Interviewer: The target is a glutaredoxin domain-containing protein from Glutamicibacter: MNVTVFTTTSCQKCRITKRKLDDAKIPYATIDASTKENEPLAAAIRARAEELNTPAEMPYVTVYDEHNVLIADWFSFRPDLINEHILEAN

The starting binder is: NNYISSSKARVAIFIYNQAPHLIQEYFKKYGLDKLSESKQEEFVKESYVNAGKLVEKLKKSSAKEFDREEIISEIKKILDSVLKKVLQ

Computed backbone of the complex, before any changes:
């Protein structure tokens, strides 16, 4: 299982999301989507929010399985989805 | 199935999801933690710059889906090239 937290500057919901994962001892990667070199990523995140018909409120979180298949992705602080897709999933 | 839909968002997100893990593998494999802080930062920054270029290249493709393993291979080629530049 591969968890990634995409962040931006001054993001309290990013901090709370990371804290919940840290408390559960879940390994995850962090990527700052606000850097200049990551502008193509930031554009993709906004496009994904449009695909999901939701505001692009950071953080953006992705969960991939061991076969590199996307299991789930969401925006904002979602402890319900963290529990369902990360903590209760294997 | 090893294929990703050619949605611009999905392919880009996959590339940026893979990049940090592959970068960590390169640090471990090649002992990059022994480089100067400046060289370590250059490797990471240039790796993300080139990941973004790969995203832009694939956005222009007319392909309807992409092979995940081929994308991972392209990222590794990027990391090999950046590593050579950093070590010169």
């Amino acid at each position: 299982m591969n968890v990634t937290v995409f962040t931006t500057t001054s993001c309290q919901k990013c901090r709370i999301t990371k804290r919940k994962l840290d408390d559960a001892k879940i390994p995850y990667a962090t990527i700052d989507a606000s850097t200049k070199e990551n502008e193509p990523l930031a554009a993709a995140i906004r496009a994904r929010a449009e695909e999901l018909n939701t505001p692009a409120e950071m953080p953006y979180v992705t969960v991939y399985d061991e076969h590199n298949v996307l299991i789930a992705d969401w925006f904002s602080f979602r402890p319900d989805l963290i529990n369902e897709h990360i903590l209760e999933a294997n | 199935n090893n294929y990703i839909s050619s949605s611009k968002a999905r392919v880009a997100i996959f590339i940026y999801n893979q990049a940090p893990h592959l970068i960590q593998e390169y640090f471990k494999k090649y002992g990059l933690d022994k480089l100067s802080e400046s060289k370590q930062e250059e490797f990471v920054k240039e790796s993300y710059v080139n990941a973004g270029k790969l995203v832009e290249k694939l956005k222009k493709s007319s392909a309807k889906e992409f092979d995940r393993e081929e994308i991972i291979s392209e990222i590794k080629k990027i990391l090999d090239s950046v590593l050579k530049k950093v070590l010169q």

Designer: Every outcome comes from a prediction about the interface, and the structures too are computed rather than measured.

Interviewer: How does the binder fare with Ile13Thr + Phe14Lys + Arg68Tyr?

Designer: Ile13 rests against the target's Ala44, Arg48 and Tyr60, Phe14 against its Tyr64 and Asn68, and Arg68 hydrogen-bonds to its Asn68 backbone. Predicted binding is far weaker. No reliable pose emerges, perhaps because two hydrophobic contacts turn polar together.

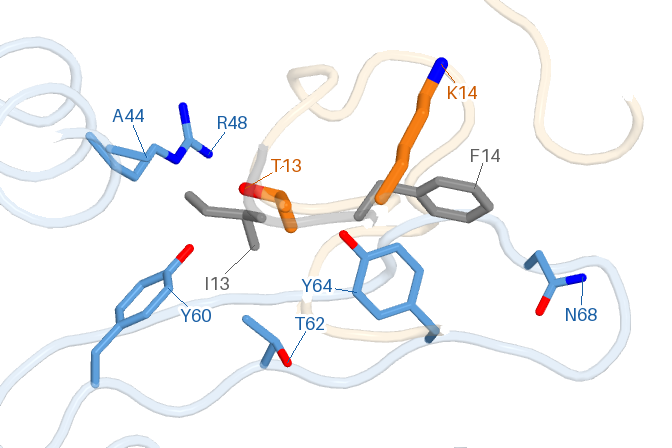
Ile13Thr + Phe14Lys overlaid on the earlier pose, with old side chains gray, new ones orange, and target residues including Tyr60 and Tyr64 blue. Only one of the repeated predictions is pictured each time, with dashes for its possible hydrogen bonds; the discussion ignores those that don't recur across predictions.

Interviewer: What about Gln18Glu + Arg68Lys + Ile72Met?

Designer: All three original residues meet target Asn68, Gln18 and Arg68 through hydrogen bonds and Ile72 only faintly. The mutant comes out behind in the prediction. Lys68 keeps the backbone bond, but Met72 has no stable contact and Glu18 only grazes target Asn2 and Asn68. Glutamate cannot donate a hydrogen bond as glutamine can, which may contribute.

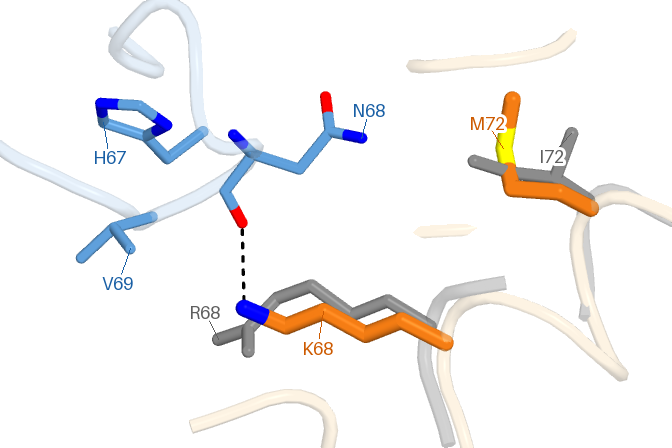
Arg68Lys + Ile72Met beside target His67, Asn68 and Val69.

Interviewer: And Arg68Lys alone?

Designer: Arg68, on the binder's third helix, both leans on target Asn68 and bonds to its backbone. The substitution is predicted to be beneficial and gives a new running best. Lysine makes the same contacts, so they leave the gain unexplained. The previous loss probably comes from Gln18Glu, Ile72Met or both.

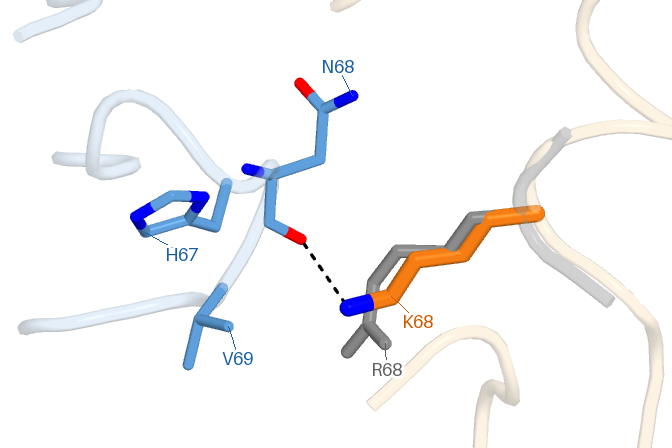
Arg68Lys beside target His67, Asn68 and Val69.

Interviewer: What does adding Arg10Glu + Ile13Pro + His21Glu do?

Designer: Arg10 lies near the target's like-charged Arg48 and touches its Leu70, Ile13 covers its Ala44, Arg48 and Tyr60, and His21 bonds to its Asn2. This is predicted to be strongly deleterious. The binder has no dependable placement, and proline plausibly distorts the first helix, which supplies most of the interface.

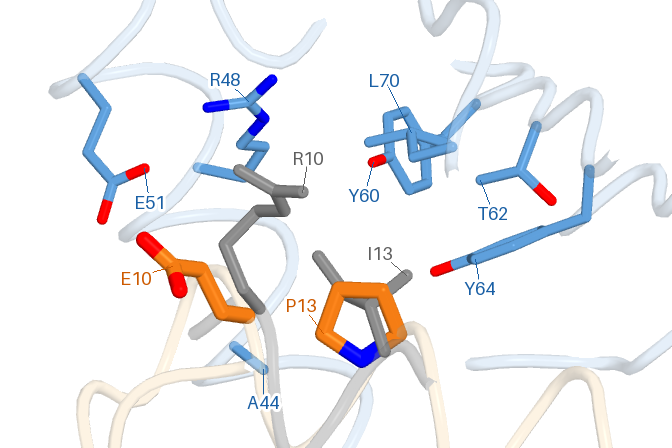
Ile13Pro + Arg10Glu overlaid on the earlier pose, near target Arg48, Tyr60 and Leu70.

Interviewer: How about Arg10Tyr + Tyr16Leu + Asn17Lys?

Designer: Arg10 touches target Leu70 and Tyr16 target Leu41, while Asn17 hydrogen-bonds to Thr4 and Thr62 on the target's strands. Predicted binding is much weaker. No trustworthy pose results. A long, charged lysine may fit poorly against those strands, though any of the three could be responsible.

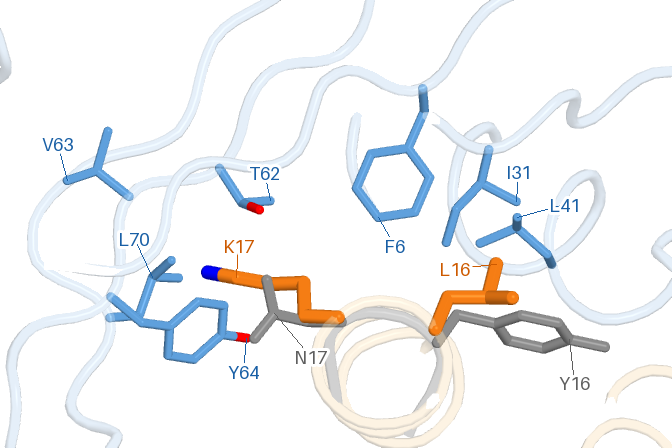
Asn17Lys + Tyr16Leu overlaid on the earlier pose, near target Leu41, Thr62 and Tyr64.

Interviewer: What happens with Ile13Val + Glu56Val?

Designer: Ile13 spans target Ala44, Arg48 and Tyr60, and Glu56, on the binder's second helix, rests on target Pro40. The pair is predicted to weaken binding. Val13 retains only Tyr60 and Val56 hardly reaches Pro40, although binder Tyr16 picks up target Ile31. Valine is one carbon smaller than isoleucine and may underfill the site at position 13.

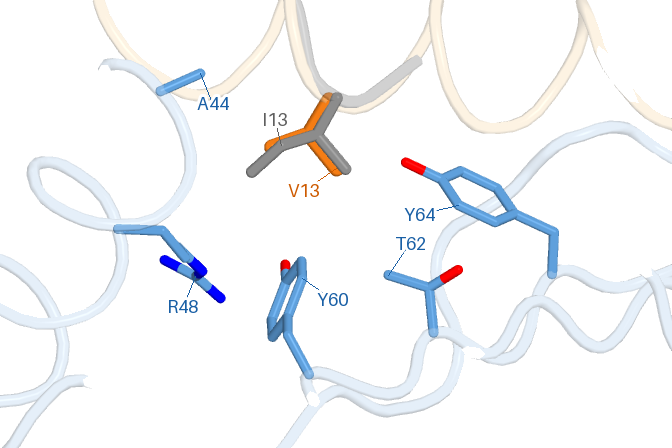
Ile13Val facing target Ala44, Arg48 and Tyr60.

Interviewer: And Asn17Phe by itself?

Designer: Asn17 bonds to the target's Thr4 and Thr62 and lies against its Tyr64. The mutant comes out far behind in the prediction. This substitution alone leaves the pose uncertain, suggesting that an aromatic ring is too bulky where the binder's helix meets the target's strands.

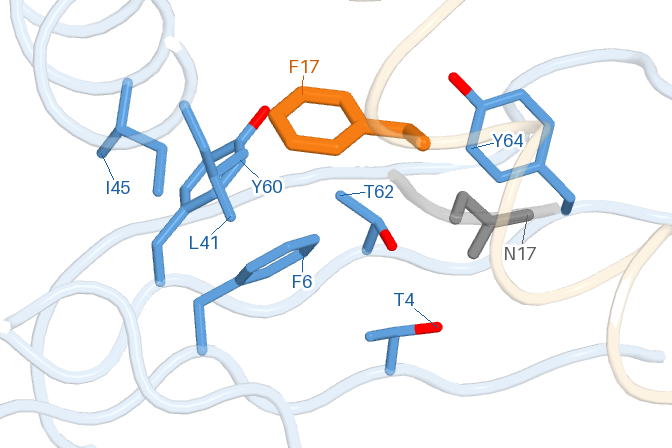
Asn17Phe among target Thr4, Phe6, Thr62 and Tyr64.

Interviewer: Where does Arg10Tyr + Tyr16Gln + Val49Ala land?

Designer: The original residues touch target Leu70, Leu41 and Glu37, respectively. The combination is predicted to weaken binding greatly. There is no credible pose to inspect, so lost packing from the smaller side chains at positions 16 and 49 is only a possibility.

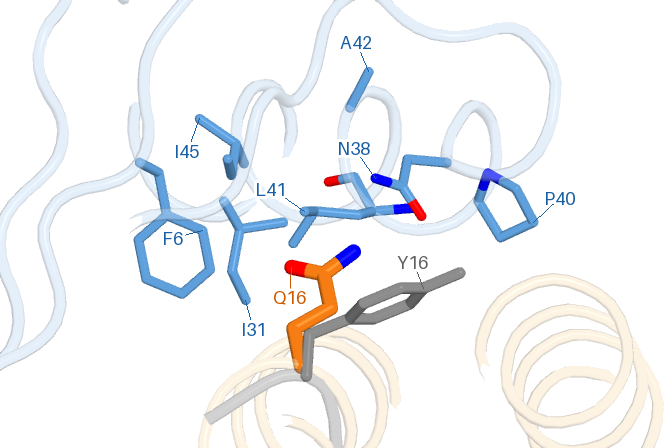
Tyr16Gln overlaid on the earlier pose, near target Asn38, Pro40 and Leu41.

Interviewer: What of His21Lys + Glu56Asn?

Designer: His21 hydrogen-bonds to target Asn2, and Glu56 sits on target Pro40. Predicted binding is stronger, and both substitutions join Arg68Lys in the running best. Lys21 gives up that bond and brushes target Asn68, Asn56 stays on Pro40, and binder Tyr16 gains target Phe6. The binder also becomes more positive, which may suit a site bearing Glu37 and Glu51, but neither substitution can be credited separately.

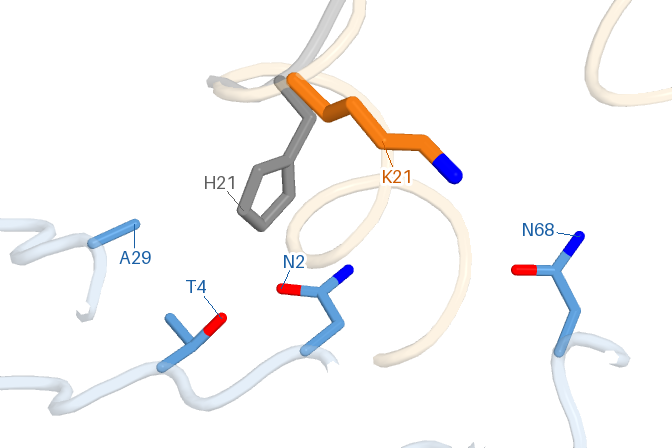
His21Lys with target Asn2, Thr4, Ala29 and Asn68.

Interviewer: From there, how does Asn17Ile + Tyr48Leu + Val55Met do?

Designer: Asn17 now bonds to the target's Asn2, Thr4 and Thr62, Tyr48 skims its Ile31, Glu37 and Asn38, and Val55 contacts its Pro40. The mutant is predicted to be highly deleterious. Ile17 trades the bonds for packing against target Phe6, Thr62 and Tyr64, while Leu48 and Met55 make little contact. Binder Ile13 gains neighbors, but Pro20 leaves target Ala29 and Ile31, so the branched isoleucine may be displacing the helix.

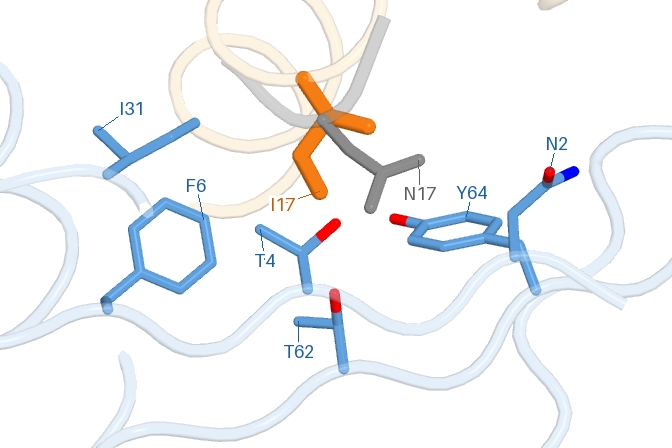
Asn17Ile among target Thr4, Phe6, Thr62 and Tyr64.

Interviewer: What does Tyr16Phe do?

Designer: Tyr16 nestles against target Phe6 and Leu41. Removing its hydroxyl is predicted to weaken binding. The new ring keeps Leu41 but loses Phe6. The hydroxyl may help position the ring, although no hydrogen bond to the target is evident.

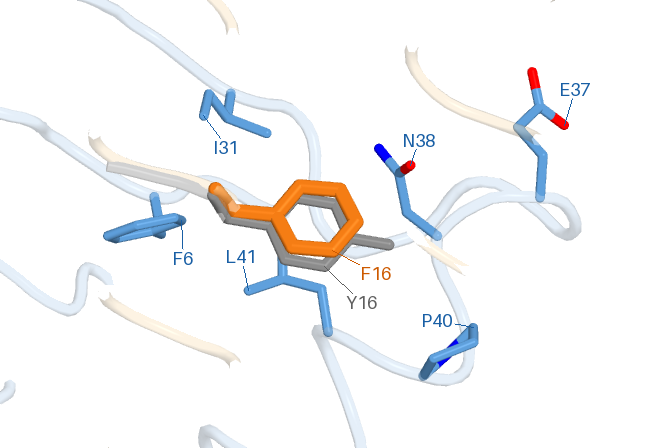
Tyr16Phe near target Phe6, Asn38 and Leu41.

Interviewer: And Ala9Leu?

Designer: Ala9 sits against Ala47 and Arg48 on a target helix. The mutant comes out behind in the prediction. Leucine keeps both contacts and adds target Ala44, while binder Ile13 exchanges target Arg48 for Ala44. A small side chain probably lets the two helices fit together more closely.

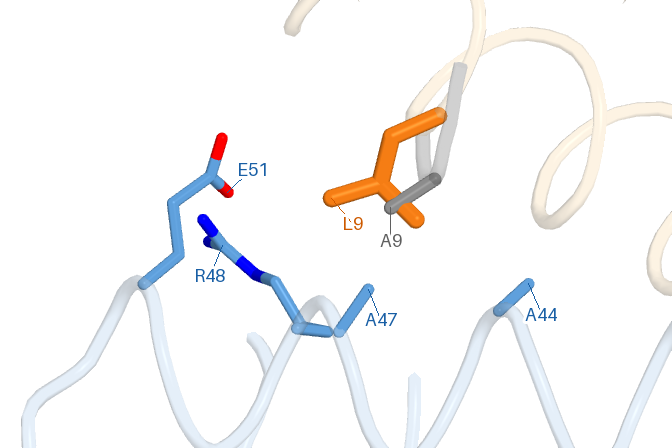
Ala9Leu facing target Ala44, Ala47 and Arg48.

Interviewer: How does Lys21Ile + Lys45Tyr compare?

Designer: Lys21 lightly touches target Asn68, and Lys45 lies along target Glu37. The pair is predicted to be neutral, so the running best stands. Ile21 settles against target Asn2 and Tyr45 keeps the Glu37 contact. These positions may be tolerant, or their effects may cancel.

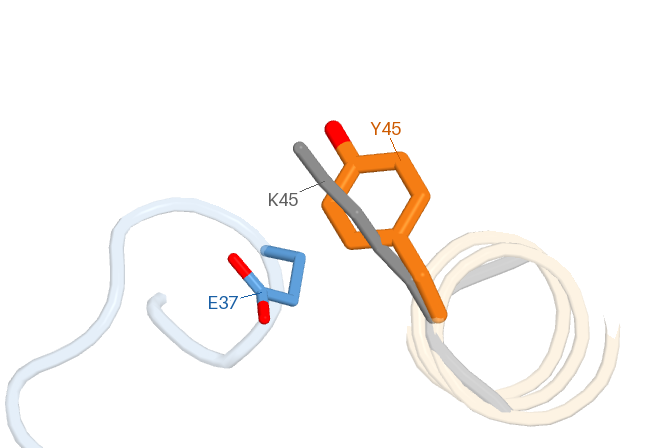
Lys45Tyr beside target Glu37.

Interviewer: What about Phe14Tyr + Tyr16His + Gln18Ile?

Designer: Phe14 contacts the target's Tyr64 and Asn68, Tyr16 its Phe6 and Leu41, and Gln18 bonds to its Asn68. Predicted binding is far weaker. Tyr14 keeps its neighbors, but His16 loses Phe6 and Ile18 touches Asn68 without bonding. Binder Asn17 also loses its bond to target Asn2. Such losses seem to outweigh a new salt bridge between binder Arg10 and target Glu51.

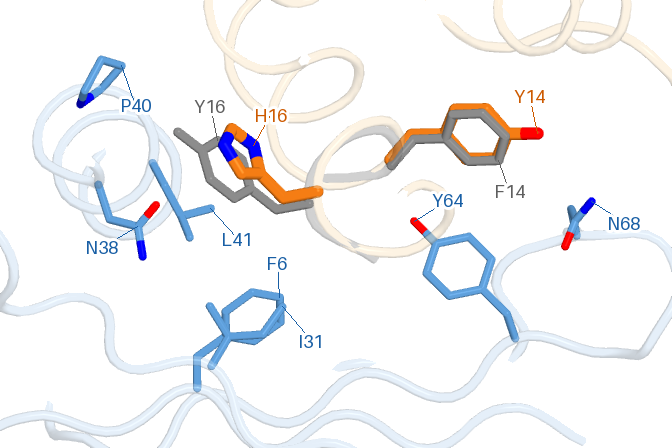
Tyr16His + Phe14Tyr with target Phe6, Leu41, Tyr64 and Asn68.

Interviewer: And Ile13Gln + Lys45Arg + Tyr48Trp?

Designer: Ile13 presses on the target's Arg48 and Tyr60, Lys45 meets its Glu37, and Tyr48 grazes its Ile31, Glu37 and Asn38. This is predicted to be severely deleterious. The complex has no convincing arrangement. A polar amide may suit the packing site at position 13 poorly, though the bulky tryptophan could also interfere.

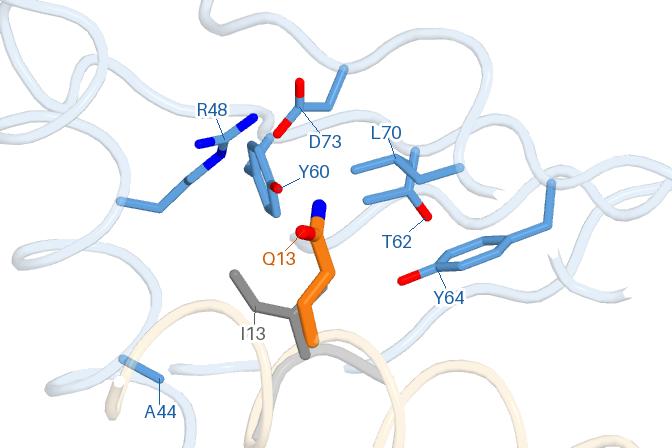
Ile13Gln overlaid on the earlier pose, near target Ala44, Arg48 and Tyr60.

Interviewer: What comes of Ile13Lys + Phe14Arg + Tyr48Val?

Designer: Ile13 and Phe14 together cover target Arg48, Tyr60, Tyr64 and Asn68, while Tyr48 has only its glancing contacts. The mutant falls far behind in the prediction. Its pose is unreliable, plausibly because two positive charges replace hydrophobic groups near the target's positive Arg48.

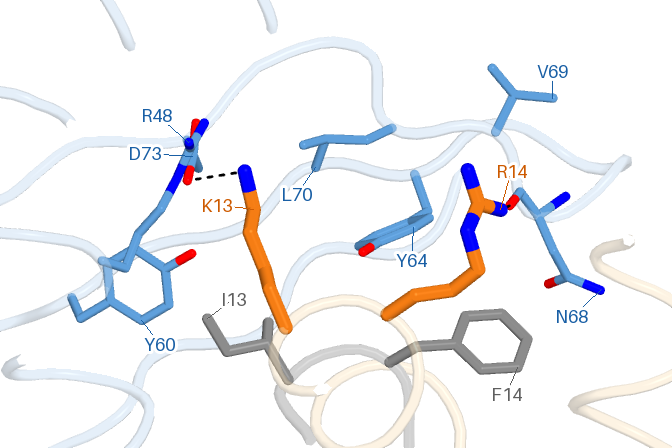
Ile13Lys + Phe14Arg near target Arg48, Tyr60, Tyr64 and Asn68.

Interviewer: How about Asn17Ala + Pro20Gly + Lys76Glu?

Designer: Asn17 bonds to the target's Asn2, Thr4 and Thr62, Pro20 rests on its Ala29 and Ile31, and Lys76 has no lasting contact. The mutant is predicted to strengthen binding and becomes the running best. Ala17 stays against target Tyr64 and has a backbone hydrogen bond to Asn2, Gly20 only skims proline's former partners, and Glu76 still lacks a steady contact.

Elsewhere, binder Gln24 gains a bond to the target's Tyr28 backbone, Ile13 gains its Ala44, and Tyr16 swaps its Phe6 for its Asn38, while Asn56 loosens from its Pro40. Smaller residues may let the helix reseat. Asparagine's side-chain bonds appear dispensable here, which points to size as the earlier problem at position 17.

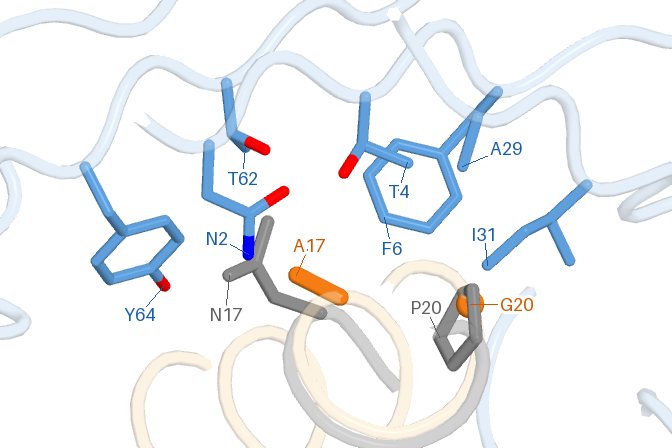
Asn17Ala + Pro20Gly facing target Asn2, Ala29, Ile31 and Tyr64.

Interviewer: On that background, what does Ala12Ser + Asn56Pro do?

Designer: Ala12 just reaches target Ala44, as Asn56 does target Pro40. Predicted binding is weaker. Ser12 keeps the faint contact, but Pro56 has no stable partner, binder Val55 loses target Pro40, and Tyr16 loses target Asn38. Proline may disturb the binder's second helix.

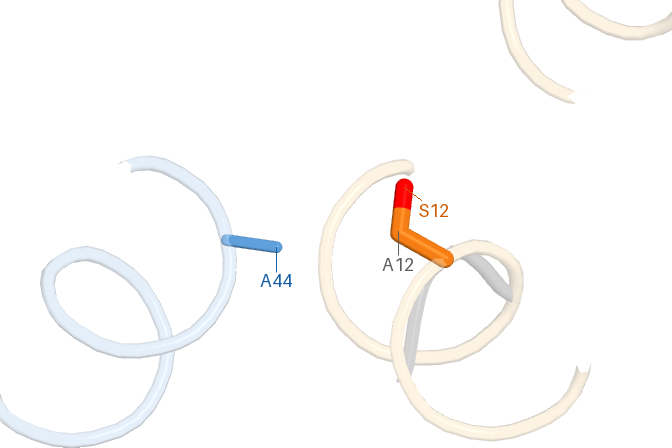
Ala12Ser beside target Ala44.

Interviewer: And Lys45Arg + Tyr48Phe?

Designer: Lys45 contacts target Glu37, and Tyr48 now rests on target Ile31. The mutant comes out about level in the prediction and is not carried forward. Arg45 only brushes Glu37, while Phe48 retains Ile31, suggesting that the ring suffices for that contact.

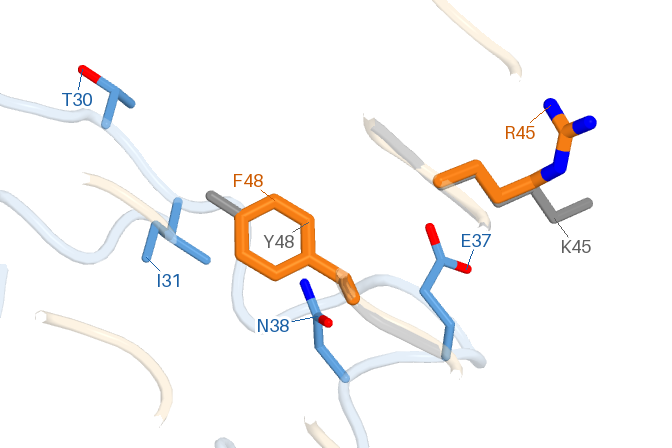
Tyr48Phe + Lys45Arg near target Ile31 and Glu37.

Interviewer: Which design is best overall?

Designer: It carries Asn17Ala + Pro20Gly + His21Lys + Glu56Asn + Arg68Lys + Lys76Glu. Its modelled interface is confident, and its predicted binding is far stronger than the starting binder's. Its sequence is: NNYISSSKARVAIFIYAQAGKLIQEYFKKYGLDKLSESKQEEFVKESYVNAGKLVNKLKKSSAKEFDKEEIISEIEKILDSVLKKVLQ

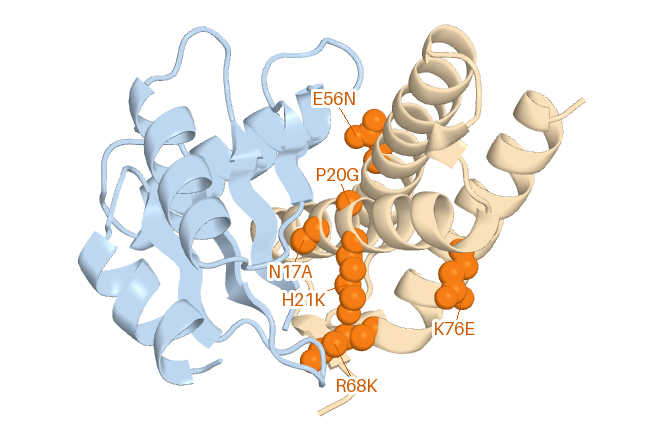
The whole final complex, with the target pale blue, the binder pale orange and side chains that differ from the start as orange spheres.

Interviewer: What does this target want from a binder?

Designer: The predictions favor a closely fitted first helix. That means a small Ala9 against the target's helix, a hydrophobic Ile13 across its Ala44, Arg48 and Tyr60, and an aromatic Phe14 on its Tyr64 and Asn68. Tyrosine is preferred to phenylalanine at binder position 16, beside target Leu41. Small residues at 17 and 20 are favored, although they arrive together with Lys76Glu.

Around that core, the favored binder hydrogen-bonds to target Asn68 through Gln18 and Lys68, while its positions 21, 45 and 48 appear to allow some variety. The predictions argue against bulk at 9 or 17. From combined substitutions only, they also discourage polar or charged residues at 13, positive charge at 14, and proline at helical positions 13 and 56.